# Tuning a minibinder against a Mesorhizobium protein

The target is a plasmid pRiA4b Orf3-like domain-containing protein from Mesorhizobium.

Target sequence: MTEPATLIFRASLRARLYRDIEVSSSSTLADLAEAICAAFGFDMDHTYGFYSKLTGKLFDSPQRFELFADIAGGGFRSVKGTRVTTAFQKVGSAMTFLYDYGDEWRFRAEVIGTGQALPEANYPRIVGKIGRAPPQCPDIDDE

Starting binder: MKYEKNGKEITQEEFEQLIVEAANGKDSPDKIIEAVKEKMKAEGLIGDYRLPYKIVDRLIKELKKQ

Predicted structure:
Amino acid sequence: MTEPATLIFRASLRARLYRDIEVSSSSTLADLAEAICAAFGFDMDHTYGFYSKLTGKLFDSPQRFELFADIAGGGFRSVKGTRVTTAFQKVGSAMTFLYDYGDEWRFRAEVIGTGQALPEANYPRIVGKIGRAPPQCPDIDDE
Amino acid sequence: MKYEKNGKEITQEEFEQLIVEAANGKDSPDKIIEAVKEKMKAEGLIGDYRLPYKIVDRLIKELKKQ
Repeated sequence: MTEPATLIFRASLRARLYRDIEVSSSSTLADLAEAICAAFGFDMDHTYGFYSKLTGKLFDSPQRFELFADIAGGGFRSVKGTRVTTAFQKVGSAMTFLYDYGDEWRFRAEVIGTGQALPEANYPRIVGKIGRAPPQCPDIDDE
Repeated sequence: MKYEKNGKEITQEEFEQLIVEAANGKDSPDKIIEAVKEKMKAEGLIGDYRLPYKIVDRLIKELKKQ
């Protein structure tokens, strides 16, 4: 399959709360995780993984890509060593992005389109936005 | 045999203590993550694949409360 220059991901917490993010097809899953967190105003300060199951028991997923996968015994693919095109192979491909194993923020990440890299654009970039992002740490932000 | 240190079985409590000890004194999320990853690698710590993530994220949450 010929790889497109960019992929457009819809990262959603629910149907009416999402960000559409265009990334270079050379991006890793770690790059995508940072882009999703940034798009929702979250600091990238917890552990995370991507899981092929979209609901239910994520840890039964046939495909798992995790932050500690390069240490023995864990998930099989490191997020830093896996390109988005490996984990998401076509428009319509989707995975769960689990951010923070304590609070369990579950984003659905779906490829909704592809594109050509614009010579003067910086990637990643937000290309769509619906809904108000929740606070990552609401107690700290309340005064 | 769920938890090991250098190929030898340990308890879950011993595994958790080793993770917590690796994070001791670290003052940022990135330092906690790297210290735990390096500890697990250096001492051949193997266990339930979710547990290190849960412990690290709990410790980061506690750090942010300070």

Every structure and outcome here is computed, not measured.

## Round 1

Binder M40 rests on target I71, and binder V56 on target T47 and F68. What follows from M to Y at position 40 plus V to W at position 56?

Prediction: Binding is far weaker, and no reliable pose emerges. The large rings may crowd the interface, though their effects cannot be separated here.

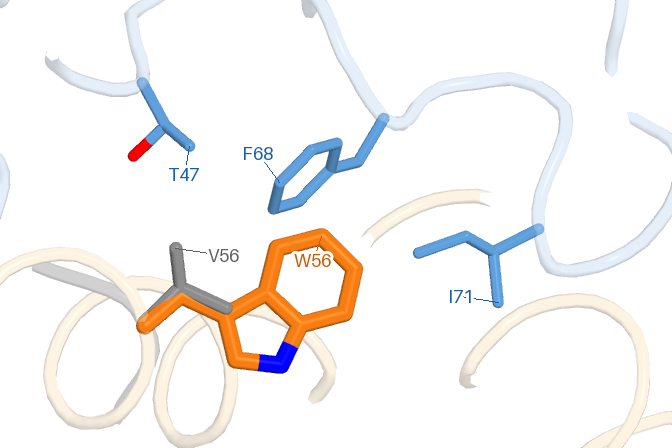
V to W at position 56, with the old side chain gray, the new one orange, and target T47, F68 and I71 blue. Here and below, any dashes link polar atoms that lie close in one sampled model; the text goes by what most predictions agree on, which may be fewer bonds.

## Round 2

Binder K37 touches target F68 and I71 and pairs with target D70. Binder D57 hydrogen-bonds to the target's T47 and Y101 backbone, close to its D100. How do K to N at position 37 and D to K at position 57 fare?

Prediction: The pair makes predicted binding much weaker. The binder's placement is uncertain, but either change could remove a polar anchor.

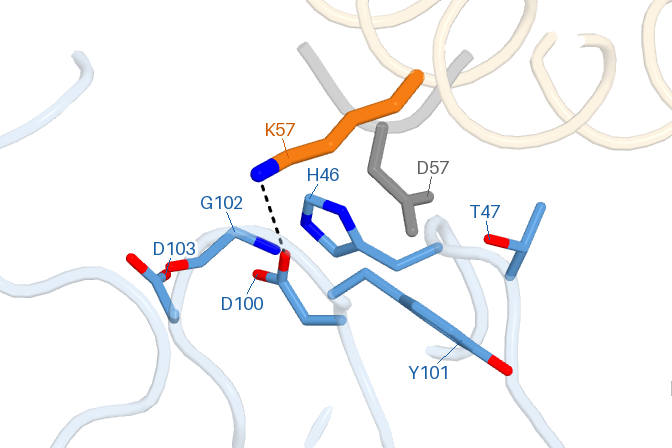
D to K at position 57, near target H46, T47, D100 and Y101.

## Round 3

Binder R50, early in helix 3, lies against target F59. What does R to E at position 50 do?

Prediction: Far weaker binding is expected, with no dependable pose. Arginine can lay its positive group against an aromatic ring, an attraction glutamate probably cannot replace.

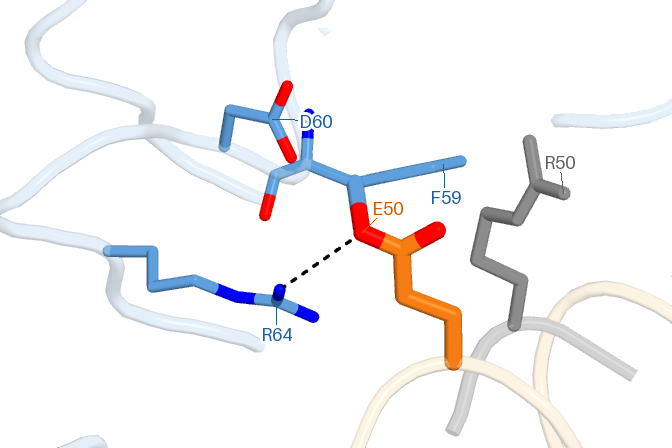
R to E at position 50, with target F59, D60 and R64.

## Round 4

Binder D57 makes its hydrogen bonds beside another negative charge, target D100. What about D to K at position 57 alone?

Prediction: Modelled binding is much weaker, and the pose is unresolved. Aspartate can accept hydrogen bonds that a lysine side chain cannot, and these likely outweigh the nearby repulsion.

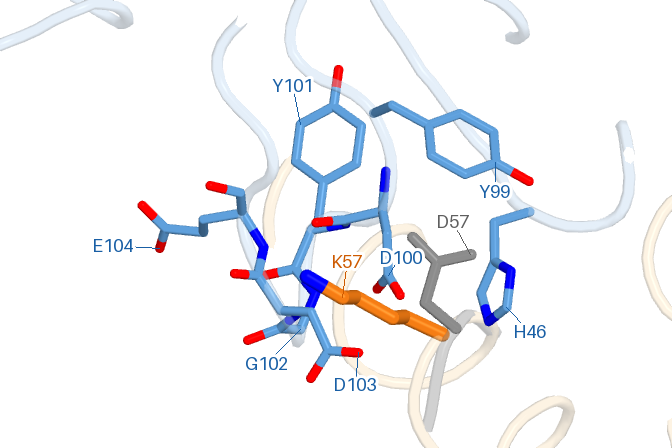
D to K at position 57, laid onto the earlier design's pose near target H46, D100, Y101 and D103.

## Round 5

Binder K64 forms a salt bridge with target D45, two helical turns from the binder's D57 at target T47. What if D to K at position 57 comes with K to I at position 64?

Prediction: Again predicted binding is far weaker, without a trustworthy pose. The change at 57 does this alone, so the role of 64 stays open.

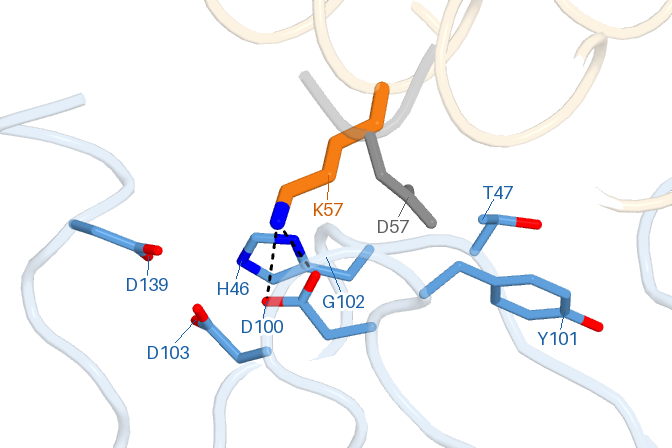
D to K at position 57, among target H46, T47, D100, D103 and D139.

## Round 6

Binder I46, in a loop, grazes target A72, while binder K61 pairs with target D103. Where do I to T at position 46 and K to E at position 61 take the design?

Prediction: Binding comes out weaker, so the starting design remains the current lead. No clear pose is available. Glutamate may repel target D103, but the loop change could also contribute.

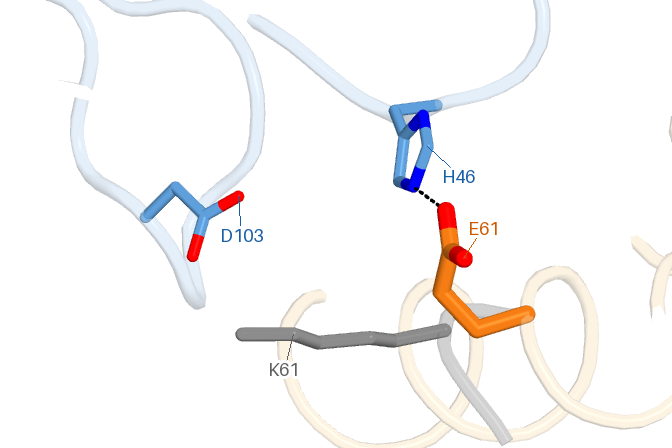
K to E at position 61, beside target H46 and D103.

## Round 7

Binder V56 faces target T47 and F68 from helix 3. What is the effect of V to I at position 56?

Prediction: Predicted binding is stronger, and this becomes the current lead. Isoleucine keeps both partners, binder D57 gains a hydrogen bond to target H46, and binder P52 leaves target F68. One extra carbon probably fills the space more snugly.

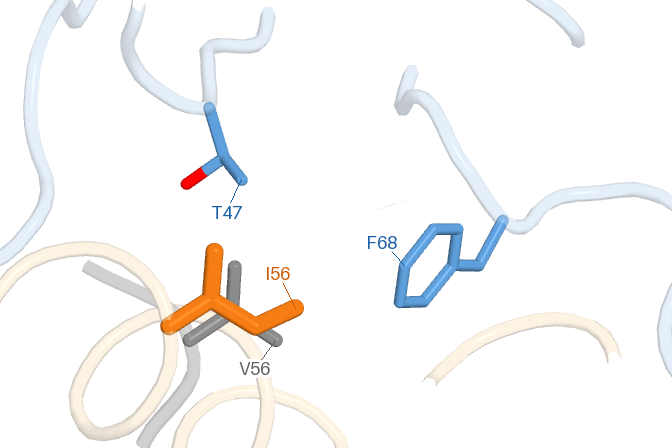
V to I at position 56, against target T47 and F68.

## Round 8

Binder K37, on helix 2, lies along target F68 and I71 and makes a salt bridge to target D70. What happens with K to Y at position 37?

Prediction: Stronger binding is computed, and the current lead adopts the change. Tyrosine touches all three target residues and hydrogen-bonds to D70, while binder K64 gains a hydrogen bond to target H46. A ring with a polar tip seems to suit this partly greasy, partly charged patch.

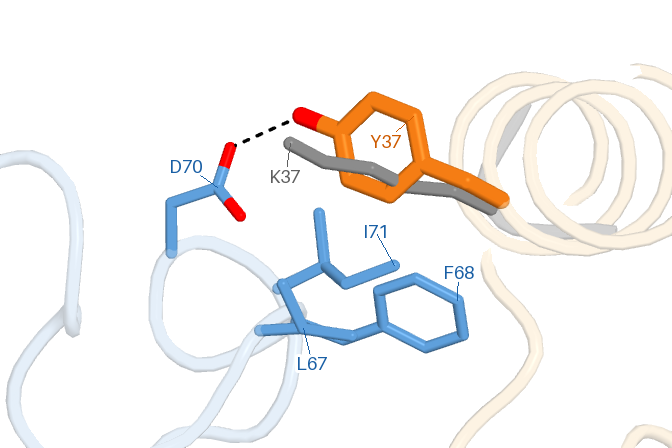
K to Y at position 37, with target L67, F68, D70 and I71.

## Round 9

Binder I46 has no steady partner, and binder Y49 now touches target F59, E66 and F76. What comes of I to K at position 46 with Y to F at position 49?

Prediction: Together they make predicted binding stronger, and both carry forward. Binder K46 hydrogen-bonds to the backbone of target I71, which binder M40 stops touching. Binder F49 moves onto target F68, I71 and A72. The new bond, the nonpolar packing or both may be responsible.

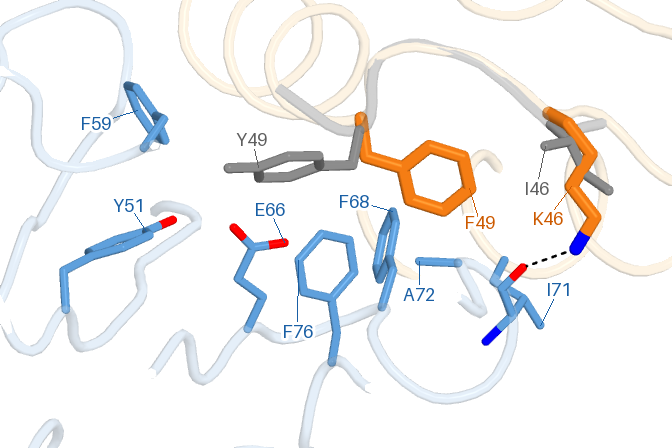
Y to F at position 49 and I to K at position 46, with target F59, F68, I71 and A72.

## Round 10

Neither binder Q12, on helix 1, nor binder P52, on helix 3, steadily touches the target. How does the design respond to Q to K at position 12 and P to A at position 52?

Prediction: Modelled binding grows stronger, and both changes join the current lead. Neither makes steady contact, but binder R50 gains a salt bridge to target E66 and packing against target F76 and Y101. Removing proline may regularize the helix, or added positive charge may suit the acidic target.

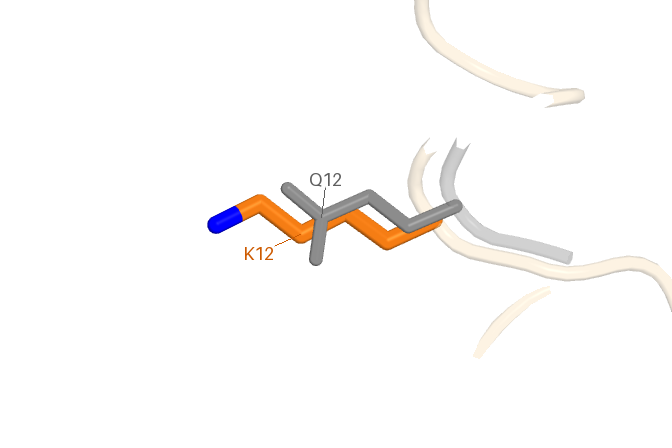
Q to K at position 12, with no target residue near enough to draw.

## Round 11

Binder Y37 covers target F68, D70 and I71, hydrogen-bonding to the aspartate. What does Y to I at position 37 bring?

Prediction: Predicted binding is far weaker. Isoleucine keeps target F68 and I71 but misses D70. Binder V36 replaces binder I33 on target F68, and binder R50 leaves target F76. Tyrosine's reach and hydroxyl apparently supply something that nonpolar contact alone cannot.

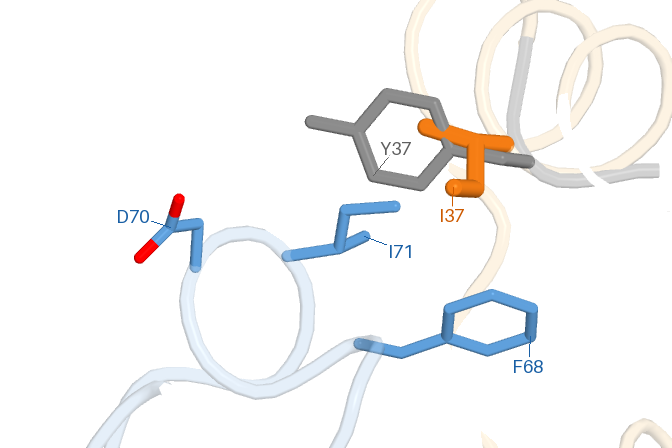
Y to I at position 37, beside target F68, D70 and I71.

## Round 12

Binder K26 sits in a loop without a steady partner, while binder F49 meets target F68, I71 and A72. What about K to Q at position 26 and F to L at position 49?

Prediction: The result is weaker predicted binding. Binder Q26 makes no lasting contact, and binder L49 keeps target F68 and A72 but loses I71. The smaller side chain is a plausible cause, though it is not tested alone.

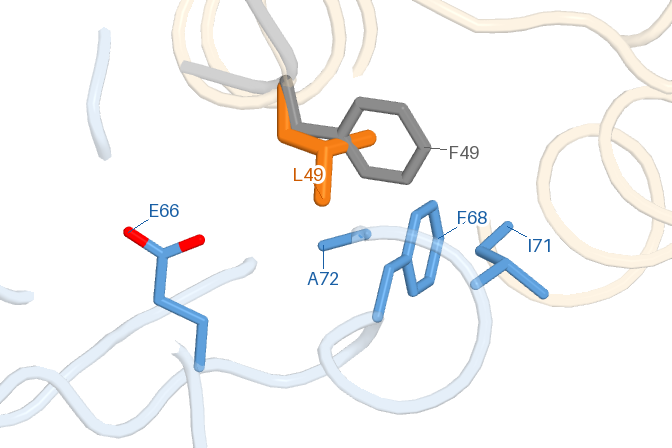
F to L at position 49, with target E66, F68, I71 and A72.

## Round 13

Binder P29, on helix 2, leans on target D45. How does P to H at position 29 play out?

Prediction: Expected binding is essentially unchanged, and the current lead keeps proline. Histidine still touches target D45 and hydrogen-bonds to the target's M44 backbone. Binder I60 also reaches target D45, but binder D57 loses its hydrogen bond to target H46, so gains and losses may cancel.

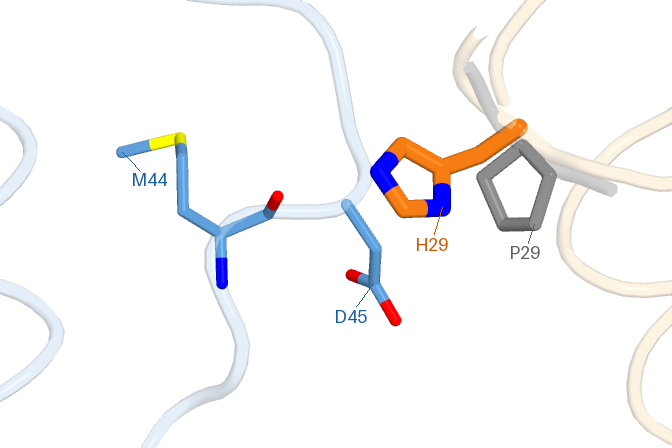
P to H at position 29, near target M44 and D45.

## Round 14

Binder M40 now rests against target F68. What does M to Y at position 40 do by itself?

Prediction: Computed binding is much weaker. Tyrosine touches target F68 and I71, and binder V36 and I60 gain contacts with target F68 and D45 respectively. However, binder K46 loses its hydrogen bond to the target's I71 backbone. The rigid ring may disturb a fit that flexible methionine allows.

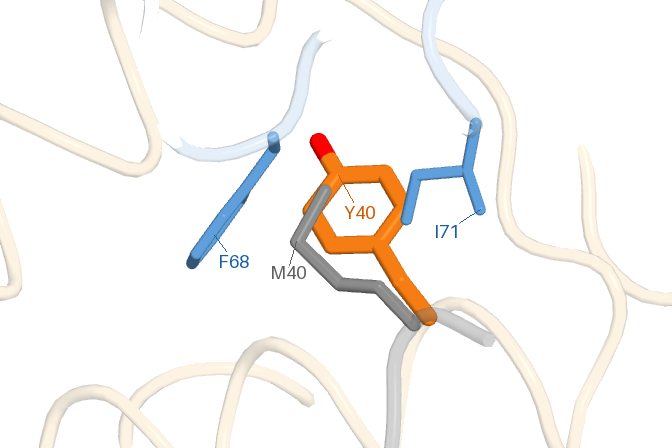
M to Y at position 40, against target F68 and I71.

## Round 15

Binder Y53 nestles among target T47, E66, F68 and Y101, hydrogen-bonding to E66 and the F68 backbone. Binder I60 touches target H46. What follows Y to F at position 53 and I to L at position 60?

Prediction: Weaker binding is predicted. Binder F53 keeps the packing and adds target L67, but loses both hydrogen bonds. Binder L60 stays on target H46, which binder D57 now bonds through backbone instead, and binder K64 gains polar contacts with target D43 and Q136. The missing hydroxyl is the likelier cause, though leucine may share the blame.

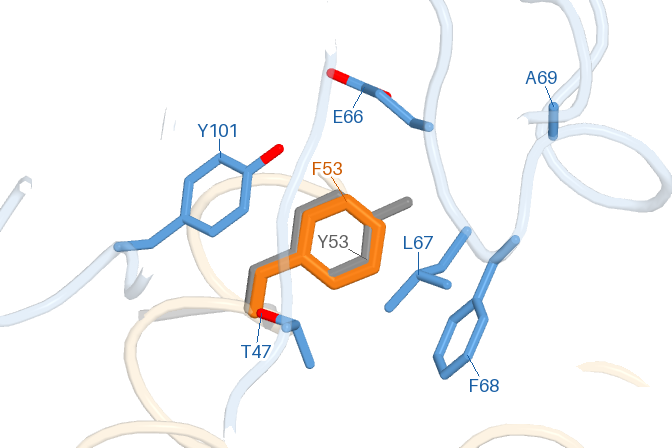
Y to F at position 53, among target T47, E66, L67, F68 and Y101.

## Round 16

Binder V36 only brushes target F68, while binder M40 sits against it. What results from V to I at position 36 and M to V at position 40?

Prediction: Modelled binding turns weaker. Binder I36 meets target F68, binder V40 shifts to target I71, and binder R50 loses target F76. Short, branched valine may replace methionine poorly, but neither change is isolated.

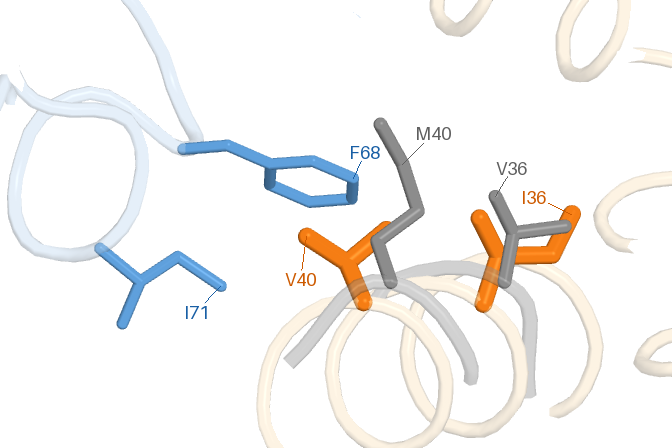
M to V at position 40 and V to I at position 36, with target F68 and I71.

## Round 17

Binder P29 touches target D45, and binder Y53 hydrogen-bonds to target E66 and F68. How do P to N at position 29 and Y to I at position 53 fare?

Prediction: Predicted binding is far weaker, with no credible pose. Position 29 tolerates histidine, so suspicion falls mainly on losing the ring and hydroxyl at 53, although asparagine is not cleared.

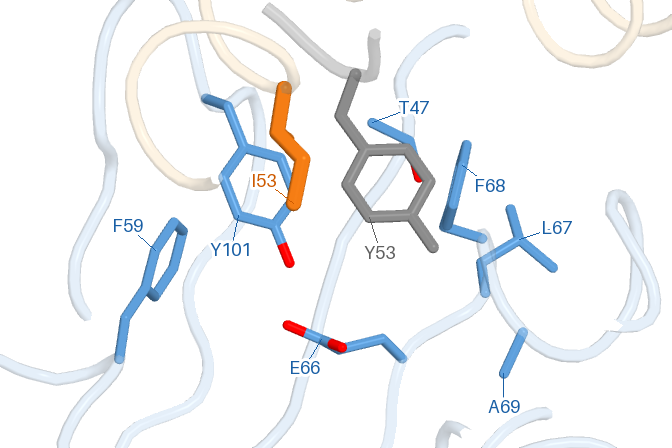
Y to I at position 53, with target T47, E66, F68 and Y101.

## What the target wants

The best design is the lead from round 10, with far stronger predicted binding than the start. Its new residues are K12, Y37, K46, F49, A52 and I56.

Final binder: MKYEKNGKEITKEEFEQLIVEAANGKDSPDKIIEAVYEKMKAEGLKGDFRLAYKIIDRLIKELKKQ

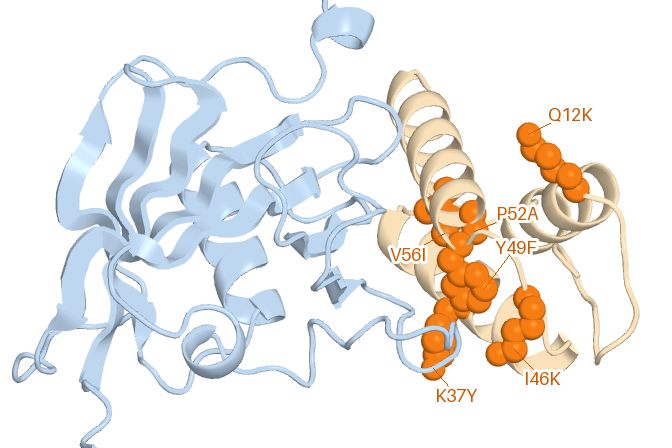
The final complex, with the target pale blue, the binder pale orange, and side chains that differ from the start as orange spheres.

The predictions favor closely fitted nonpolar side chains around target F68, supplied by binder I33, M40, F49 and I56. Size appears to matter: isoleucine is preferred to valine at 56, while tyrosine at 40 is disfavored despite its added contacts.

They also favor tyrosines at binder positions 37 and 53, whose rings pack against that same patch while hydrogen-bonding to target D70 and E66. Binder D57 appears to anchor helix 3 through hydrogen bonds to target H46, T47 and Y101. Around this core, binder R50, K61 and K64 offer positive charges to the target's acidic side chains. Lysine at 46 and alanine at 52 belong to the favored design, though each is supported only as half of a pair.

The predictions argue against reversing the binder's charge at 50 or 57 and against isoleucine at 37. Less directly, they discourage glutamate at 61, smaller side chains at 40 or 49, and losing the hydroxyl at 53.